The target is an NADP-dependent oxidoreductase domain-containing protein from Agaricomycetes.

Target sequence: MQALHDVVKAGYVRYIGMSSCYAYQFHAMQNYAISHNLTPFISMQNHYNLLYREEEREMFPTLKMFGVGAIPWSPLARGVLTRPLNAATKRSQTDDWFGLYKDSPPEIVNRVEELAKKKGVTMAQISTAWIMAKDGVTAPIVGTTNLKNLEDLIASVNVTLSEDEMKYLEEAYRPSAILGH

Starting minibinder: GRLLVRRINEDYFVIIVESPDGNILIIFVKLPDDDDDPELLESIVRTVVEKYGLPLTDEQIERVVRNPDKEIVFN

Predicted structure:
């Protein structure tokens, strides 16, 4: 019994982190854990940011139904949300040749930039504050290679976005194909 | 590499992971409404350790969860 708990817990973590899943697959795994007196999952890792919000359609309602928190990865869209569209040519082209965000409306990035200027903060801080404010998001994971970026990212917790500002960042979004699974 | 758990305000802990190759991860952990939940914090730390293959023992994980602000060094 204890060994099954350890395997399921480790497997759940690897499964969620390795292969993002459809809501019905998560639902089936959670029911399996509950019905077999195993440890139910309390968190789910998923792809979620201002340029990719497809998880809001089914996964987030499913997680809310079970009281499970989201651990989003790539909140800054691999840097796309941290730079003006014109300034990100070299690094954006390298990441973009996989096509992850090519169909996203450019207006979203422009609105992040506008709001950052208006509030006197960085685009990374706007994008991180947005995801931290979303209902059901427990622990976004943000990566950086630079210590100064670390300090900038931590300061995001002091950025407050009003309901109108959240709507402004969100309203240009268009549904897209599922990425990563 | 290093792992650190730190409370940064009333609403958030951060987990900061510096890998041996110099990459830095920041995980912003939103606190529960009315008290800290050490099981939630531990679950998130274990998720990070598994996802990124960090060579932390169960004892090290339990220690960092119980002792915020005390970093763990790992190879």
């Amino acid at each position: 019994m204890q060994a099954l708990h350890d395997v399921v817990k480790a497997g759940y973590v690897r499964y969620i982190g390795m292969s993002s899943c459809y809501a019905y697959q998560f639902h089936a795994m959670q029911n399996y854990a509950i019905s077999h007196n195993l440890t139910p999952f309390i968190s789910m890792q998923n792809h979620y940011n201002l340029l990719y919000r497809e998880e809001e359609r089914e996964m987030f309602p499913t997680l809310k139904m079970f009281g499970v928190g989201a651990i989003p990865w790539s909140p800054l869209a691999r840097g796309v949300l941290t730079r003006p569209l014109n300034a990100a040519t070299k690094r954006s082209q390298t990441d973009d040749w996989f096509g992850l965000y090519k169909d996203s409306p450019p207006e979203i990035v422009n609105r992040v930039e506008e709001l950052a200027k208006k509030k006197g903060v960085t685009m990374a801080q706007i994008s991180t504050a947005w995801i931290m404010a979303k209902d059901g998001v427990t622990a976004p994971i943000v990566g950086t290679t630079n210590l100064k970026n670390l300090e900038d990212l931590i300061a995001s917790v002091n950025v407050t976005l009003s309901e109108d500002e959240m709507k402004y960042l969100e309203e240009a979004y268009r549904p897209s194909a599922i990425l990563g699974h | 590499g290093r792992l650190l758990v730190r409370r940064i305000n009333e609403d958030y802990f951060v987990i900061i992971v510096e890998s041996p190759d110099g990459n830095i991860l920041i995980i912003f952990v939103k606190l529960p409404d009315d008290d800290d939940d050490p099981e939630l914090l531990e679950s998130i730390v274990r998720t990070v350790v598994e996802k990124y293959g960090l060579p932390l023992t169960d004892e090290q994980i339990e220690r960092v969860v119980r002792n915020p602000d005390k970093e763990i060094v790992f190879n």

All structures here are computed, and each mutation's effect is inferred from a prediction of the interface rather than measured.

## Positions 12 and 30

The starting design is the reference. Its Tyr12 rests against the target's Met132 and Val157, and its Lys30 forms a backbone hydrogen bond with the target's Thr138. What does Y12F/K30L do?

Predicted affinity falls sharply, and the model cannot place the variant with confidence. Both mutations strip a polar group from a binder strand, but without a reliable structure the cause stays open.

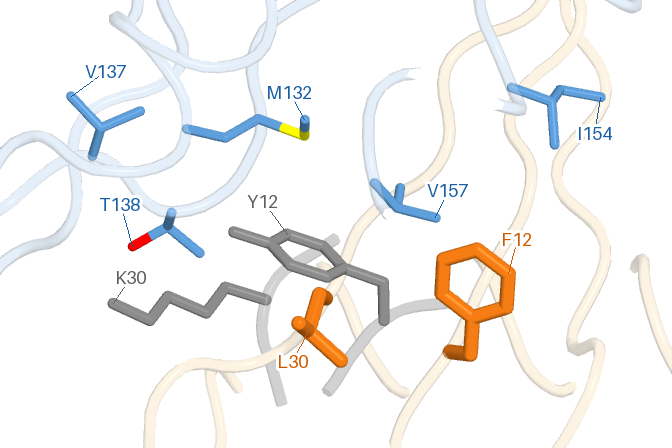
Y12F/K30L, laid onto the earlier design's pose near the target's Met132, Thr138 and Val157, with old side chains gray, new ones orange and target residues blue. The close-ups each come from a single predicted structure, whose polar contacts are dashed; a bond that most other predictions lack is treated as absent in the text.

## Positions 28 and 40

The binder's Phe28 bonds to the backbone of the target's Pro140 and nestles among its Thr128, Met132, Val142, Leu153, Ile154 and Val157. The binder's Leu40 touches the target's Thr138. How does F28L/L40A compare?

It underperforms in silico, with no dependable binding arrangement. Leucine may fill the hydrophobic pocket less completely than a phenyl ring, although the shortening of Leu40 could also contribute.

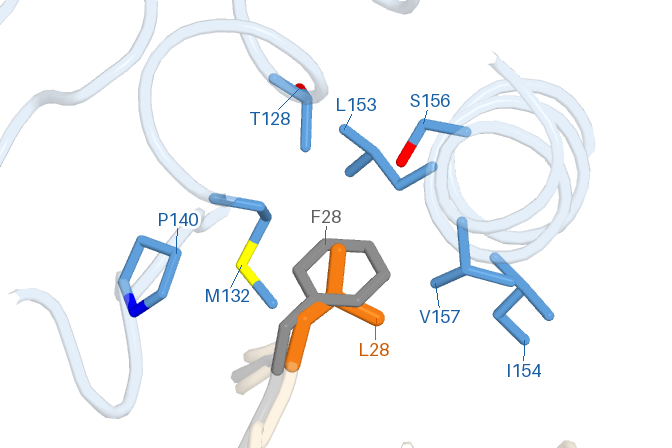
F28L amid the target's Thr128, Met132, Pro140, Leu153, Ile154 and Val157.

## Positions 12 and 31

Y12R/L31A replaces the binder's tyrosine beside the target's Met132 and Val157, along with a loop leucine that has no lasting contact. How does a charge fare here?

The modelled interaction gets stronger, and this variant becomes the reference. Arg12 lies against Met132 and hydrogen-bonds to its backbone, while Ala31 stays clear of the target. Arginine probably suits the spot because its long stem covers a nonpolar surface while its tip donates to a carbonyl.

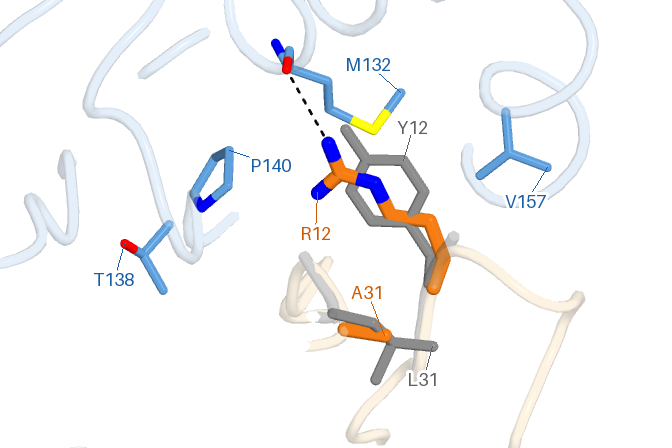
Y12R/L31A with the target's Met132, Thr138, Pro140 and Val157.

## Positions 12 and 46

The binder's Arg12 now engages the target's Met132, whereas Arg46, on the binder's first helix, has no steady partner. What follows from R12A/R46A?

The variant ranks worse. Ala12 only grazes Met132 and Val157, and new hydrogen bonds from the binder's Asn9 and Lys30 do not compensate. Alanine's short reach at position 12 is the likelier cause, since Ala46 has no contact to lose.

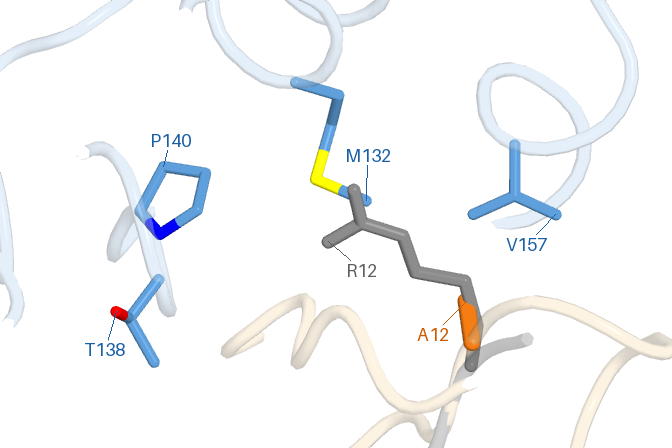
R12A near the target's Met132 and Val157.

## Positions 12 and 47

R12Y/T47S exchanges the arginine bonded to the target's Met132 for the original tyrosine, and trims the binder's Thr47, which sits against the target's Gln45 and Ile71. Which way does the prediction move?

Predicted affinity falls. Tyr12 covers Met132 and Val157 without the hydrogen bond. Ser47 gains bonds to the target's Ser43 and Gln45 but gives up threonine's packing, so either mutation could be responsible.

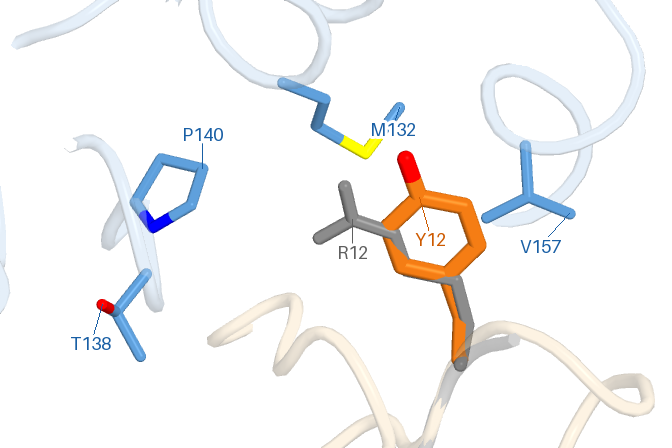
R12Y beside the target's Met132 and Val157.

## Positions 28 and 52

The binder's Phe28 occupies the pocket lined by the target's Met132, Val142 and Leu153, and its Tyr52 leans on the target's Ile141. F28Y/Y52F adds a hydroxyl to one ring and removes one from the other. What is the result?

The variant ranks far worse, and its placement is uncertain. Burying a hydroxyl among nonpolar side chains is usually costly, which makes Tyr28 a plausible culprit, though Phe52 is not tested separately.

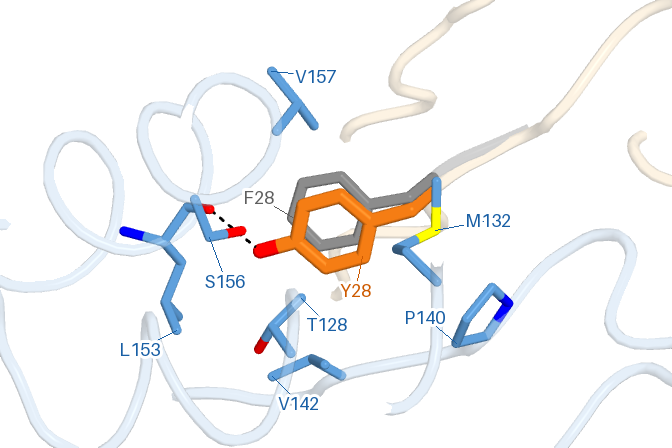
F28Y among the target's Thr128, Met132, Val142, Leu153 and Val157.

## Positions 25 and 40

The binder's Leu25 brushes the target strand from Ile141 to Gly143, and its Leu40 meets the target's Thr138. Does L25V/L40Q matter?

The ranking is essentially unchanged, so the reference stays. Val25 brushes the same strand, and Gln40 still reaches Thr138. Neither position seems to need leucine in particular.

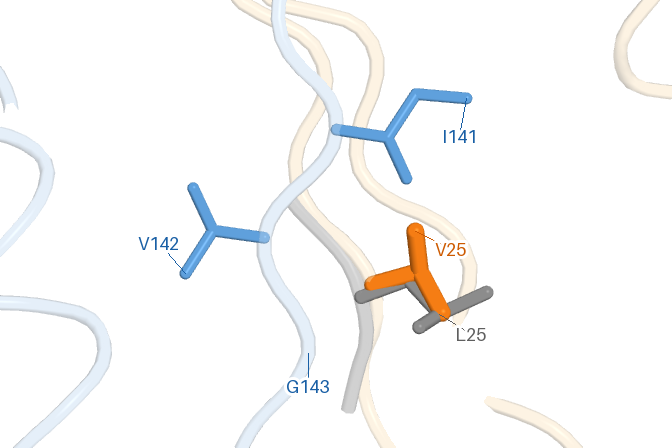
L25V alongside the target's Ile141, Val142 and Gly143.

## Positions 9 and 46

The binder's Asn9 makes only glancing contact with the target's Val157, and its Arg46 has no regular partner. What comes of N9S/R46H?

Predicted affinity holds about level, and the mutations are not kept. Neither new side chain settles on the target. The binder's Arg12 loses its hydrogen bond to the target's Met132 while Lys30 gains one there, so a neighbour may be able to supply that bond.

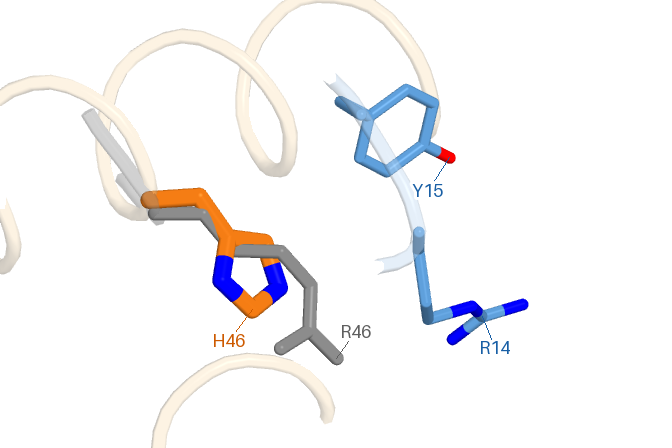
R46H near the target's Arg14 and Tyr15.

## Positions 32 and 51

Pro32 lies in a binder loop without steady target contact, while Lys51, on the first helix, just skims the target's Gln45 and Trp73. How does P32L/K51R perform?

It outperforms the reference in silico and takes its place. Arg51 hydrogen-bonds to Gln45 and packs against Trp73, while Leu32 finds no partner. Arginine's flat guanidinium group can both donate bonds and lie against a ring, which probably explains the gain, though an indirect effect of the loop remains possible.

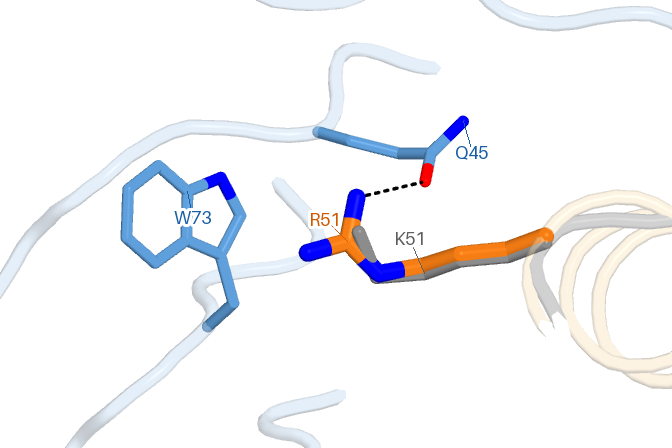
K51R with the target's Gln45 and Trp73.

## Positions 43 and 47

The binder's Ser43 touches the target's Ile42, and its Thr47 touches the target's Gln45 and Ile71. What happens with S43N/T47S?

The modelled interaction gets weaker. Asn43 keeps the Ile42 contact, but Ser47 leaves both partners and scarcely reaches the target's Ser43. The missing methyl group of threonine is the likelier explanation.

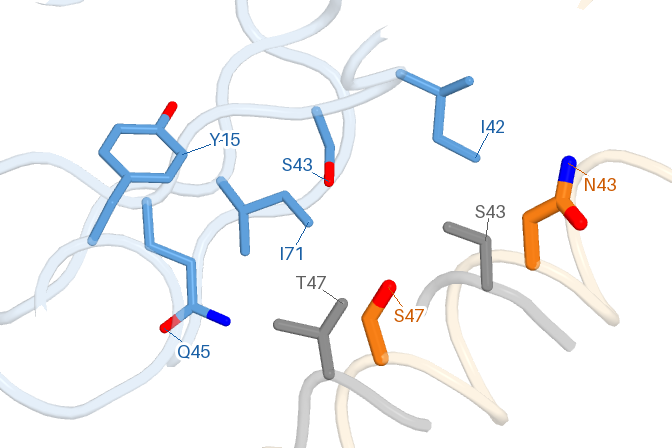
S43N/T47S facing the target's Ile42, Ser43, Gln45 and Ile71.

## Positions 8 and 51

The binder's Ile8 rests on the target's Val157, and its Arg51 engages the target's Gln45 and Trp73. I8E/R51F makes one acidic and the other aromatic. How does that turn out?

The variant underperforms in silico. Glu8 packs against the target's Ile154 and Val157, while Phe51 shifts to the target's Met18 and Gln45. A phenyl ring cannot replace arginine's hydrogen bond, and losing it along with the Trp73 contact may account for the decline.

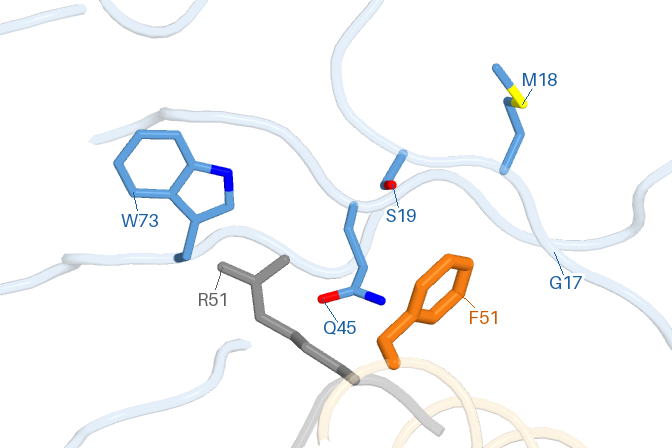
R51F near the target's Met18, Gln45 and Trp73.

## Positions 23 and 44

The binder's Asn23 lightly touches the target's Thr144 and Thr145, while its Ile44 spans the target's Ile71 and Ala139. What is the effect of N23E/I44V?

The variant ranks about the same, and the reference stands. Glu23 remains peripheral, and the shorter Val44 reaches only Ala139. The binder's Val29 also meets Ala139 now, perhaps offsetting the loss.

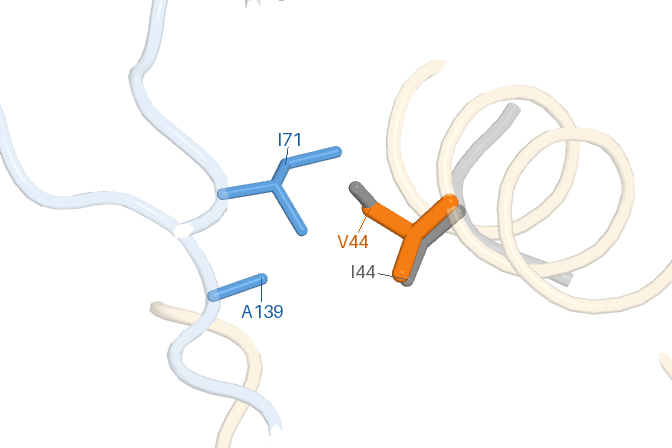
I44V with the target's Ile71 and Ala139.

## Positions 25 and 51

L25D/R51Q alters the binder leucine that skirts the target's Ile141 to Gly143 and the arginine that meets its Gln45 and Trp73. How do these replacements fare?

Predicted affinity drops steeply. Gln51 still bonds to Gln45 but loses Trp73, and Asp25 sits against the nonpolar Ile141. The binder's Ile44 and Thr47 also lose some packing. A charge in a poorly solvated spot and the missing tryptophan contact could both contribute.

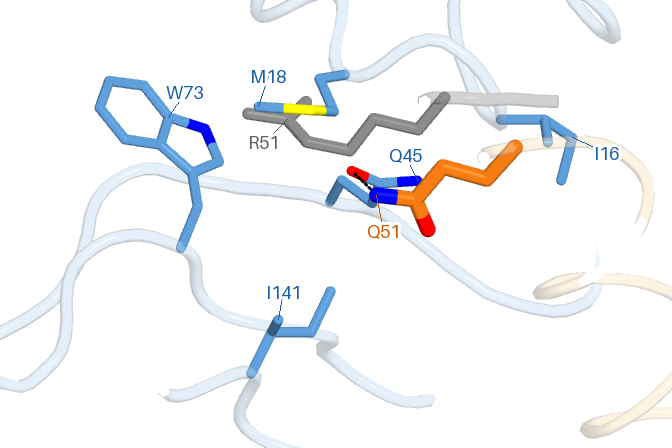
R51Q near the target's Gln45, Trp73 and Ile141.

## Positions 8 and 43

The binder's Ile8 contacts the target's Val157, and its Ser43 contacts the target's Ile42. What does I8E/S43D bring?

Predicted affinity rises, making this variant the reference. Glu8 moves onto the target's Ile154, and Asp43 stays on Ile42. Nearby, the binder's Asn9 bonds to the backbone of Val157, Arg12 packs on Val157, and Ile16 reaches Ile154.

Neither acid forms a salt bridge, so the gain may come from this closer fit of their neighbours. Glu8 also appears in the lower-ranked Phe51 variant and cannot be credited alone.

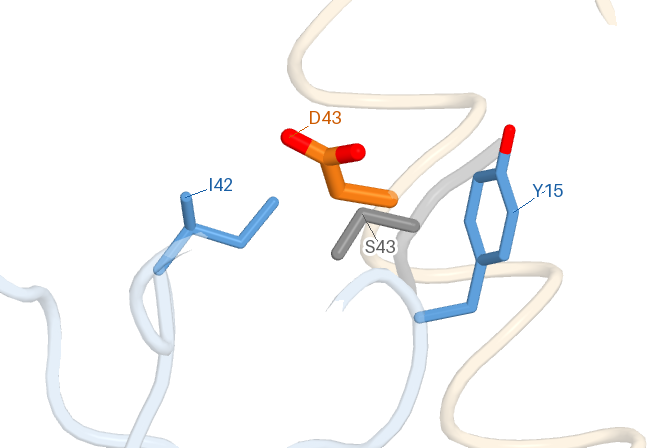
S43D beside the target's Tyr15 and Ile42.

## Positions 42 and 47

The binder's Glu42 has no stable target contact, while its Thr47 still meets the target's Gln45 and Ile71. Where does E42K/T47S land?

It ranks worse. Lys42 finds no partner, and Ser47 again trades packing for hydrogen bonds to the target's Ser43 and Gln45. Serine here has now accompanied a decline with several different companion mutations, suggesting that threonine's packing is worth more than those bonds.

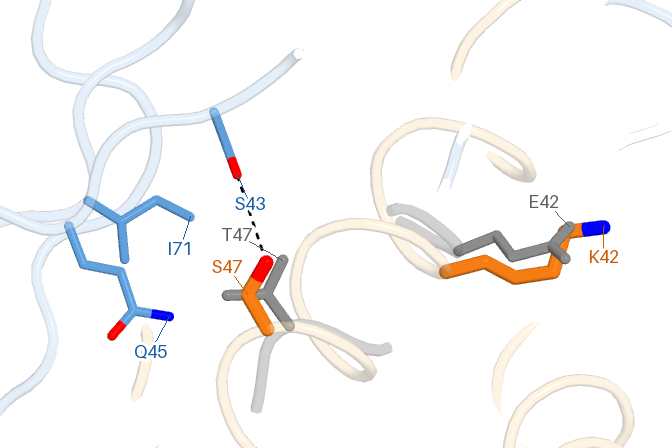
E42K/T47S with the target's Ser43, Gln45 and Ile71.

## Positions 33 and 44

Asp33 belongs to a binder loop that does not hold the target, and the binder's Ile44 bridges the target's Ile71 and Ala139. What does D33P/I44V change?

The modelled interaction weakens. Val44 again loses Ile71, this time with no new contact elsewhere, and Pro33 stays off the target. Because valine was tolerated earlier, proline's constraint on the loop may contribute, but the contacts do not settle it.

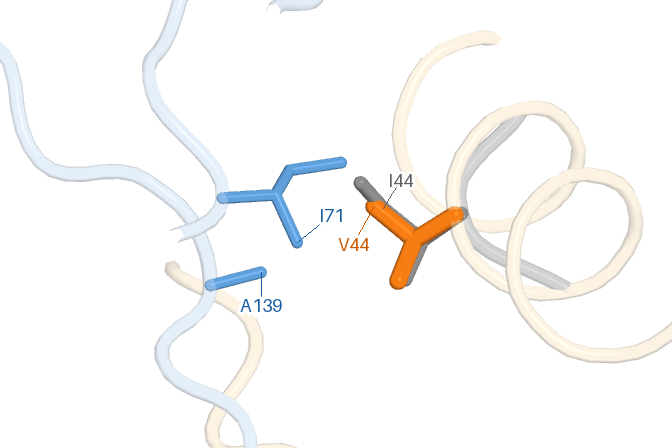
I44V next to the target's Ile71 and Ala139.

## Positions 12 and 56

The binder's Arg12 bonds to the target's Met132 and packs on both it and Val157, while Leu56, in a binder loop, has no steady contact. What about R12Y/L56I?

The variant underperforms by a wide margin in silico. Tyr12 keeps the packing but lacks the hydrogen bond, and the binder's Ile24 shifts from the target's Leu147 to Leu150. This fits a preference for arginine, yet hardly explains so large a drop. Ile56 stays off the target but might disturb the binder's own fold.

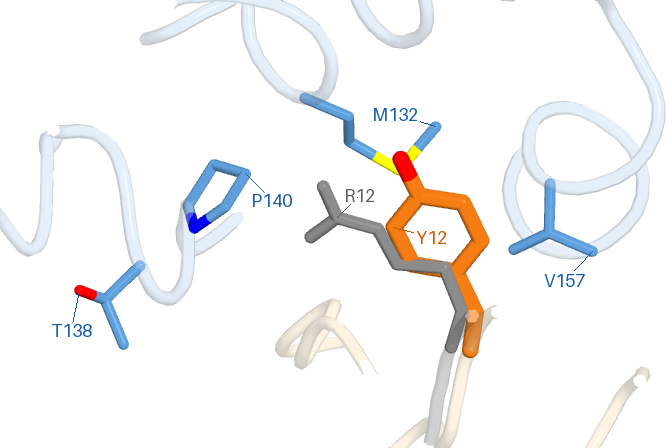
R12Y close to the target's Met132 and Val157.

## Positions 9 and 27

The binder's Asn9 hydrogen-bonds to the backbone of the target's Val157, and its Ile27 packs against the target's Ala139 and Ile141. How does N9Y/I27L compare?

The modelled interaction gets much weaker. Tyr9 lies on the target's Ile154 and Val157 without the bond, and the binder's Glu8 loses Ile154. Leu27 only skims the target's Pro140 and Ile141. Tyrosine may crowd its neighbour, and leucine may suit a strand less well than the beta-branched isoleucine.

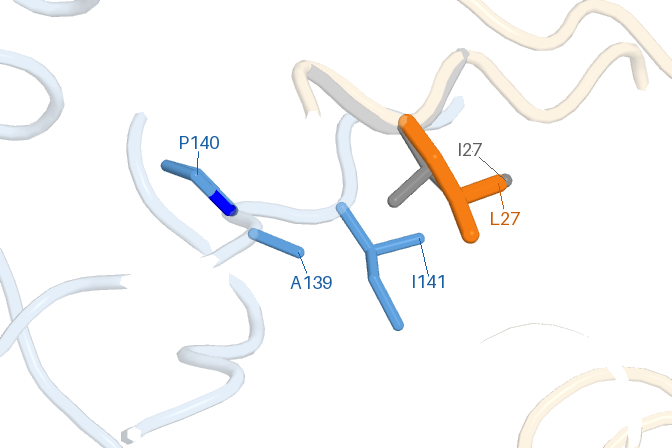
I27L along the target's Ala139, Pro140 and Ile141.

## What this target favors

The best design carries I8E/Y12R/L31A/P32L/S43D/K51R. It ranks far better than the start, with a confidently predicted interface.

Final sequence: GRLLVRRENEDRFVIIVESPDGNILIIFVKALDDDDDPELLEDIVRTVVERYGLPLTDEQIERVVRNPDKEIVFN

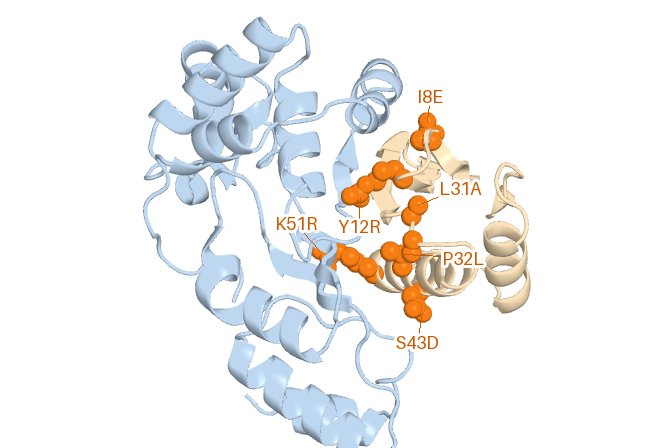
The final complex, with the target pale blue, the binder pale orange and side chains that differ from the start as orange spheres.

The predictions favor a binder strand that pairs with the target's backbone, with binder residues 24, 26, 28 and 30 bonding to the target's Thr144, Val142, Pro140 and Thr138. Hydrophobic side chains build on that pairing. The binder's Phe28 fills the central pocket, its Ile16, Ile24 and Ile26 cover the target helix from Leu147 to Ile154, and its Ile27 meets the target's Ala139 and Ile141.

Around this core, the predictions favor arginine at binder positions 12 and 51, where it combines packing with a hydrogen bond: at the target's Met132 for the first, and at Trp73 and Gln45 for the second. Threonine at binder position 47 and, less clearly, isoleucine at 44 suit the patch around the target's Ile71. The binder's Glu8 and Asp43 are favored as a pair, with Asn9 bonding to the target's Val157.

The changes to avoid, judging by the predictions, are leucine or tyrosine at binder position 28, serine at 47, and replacement of either of those arginines. Aspartate at 25, leucine at 27 or 30 and tyrosine at 9 also deserve caution. Every variant combines mutations, so each of these preferences remains an inference.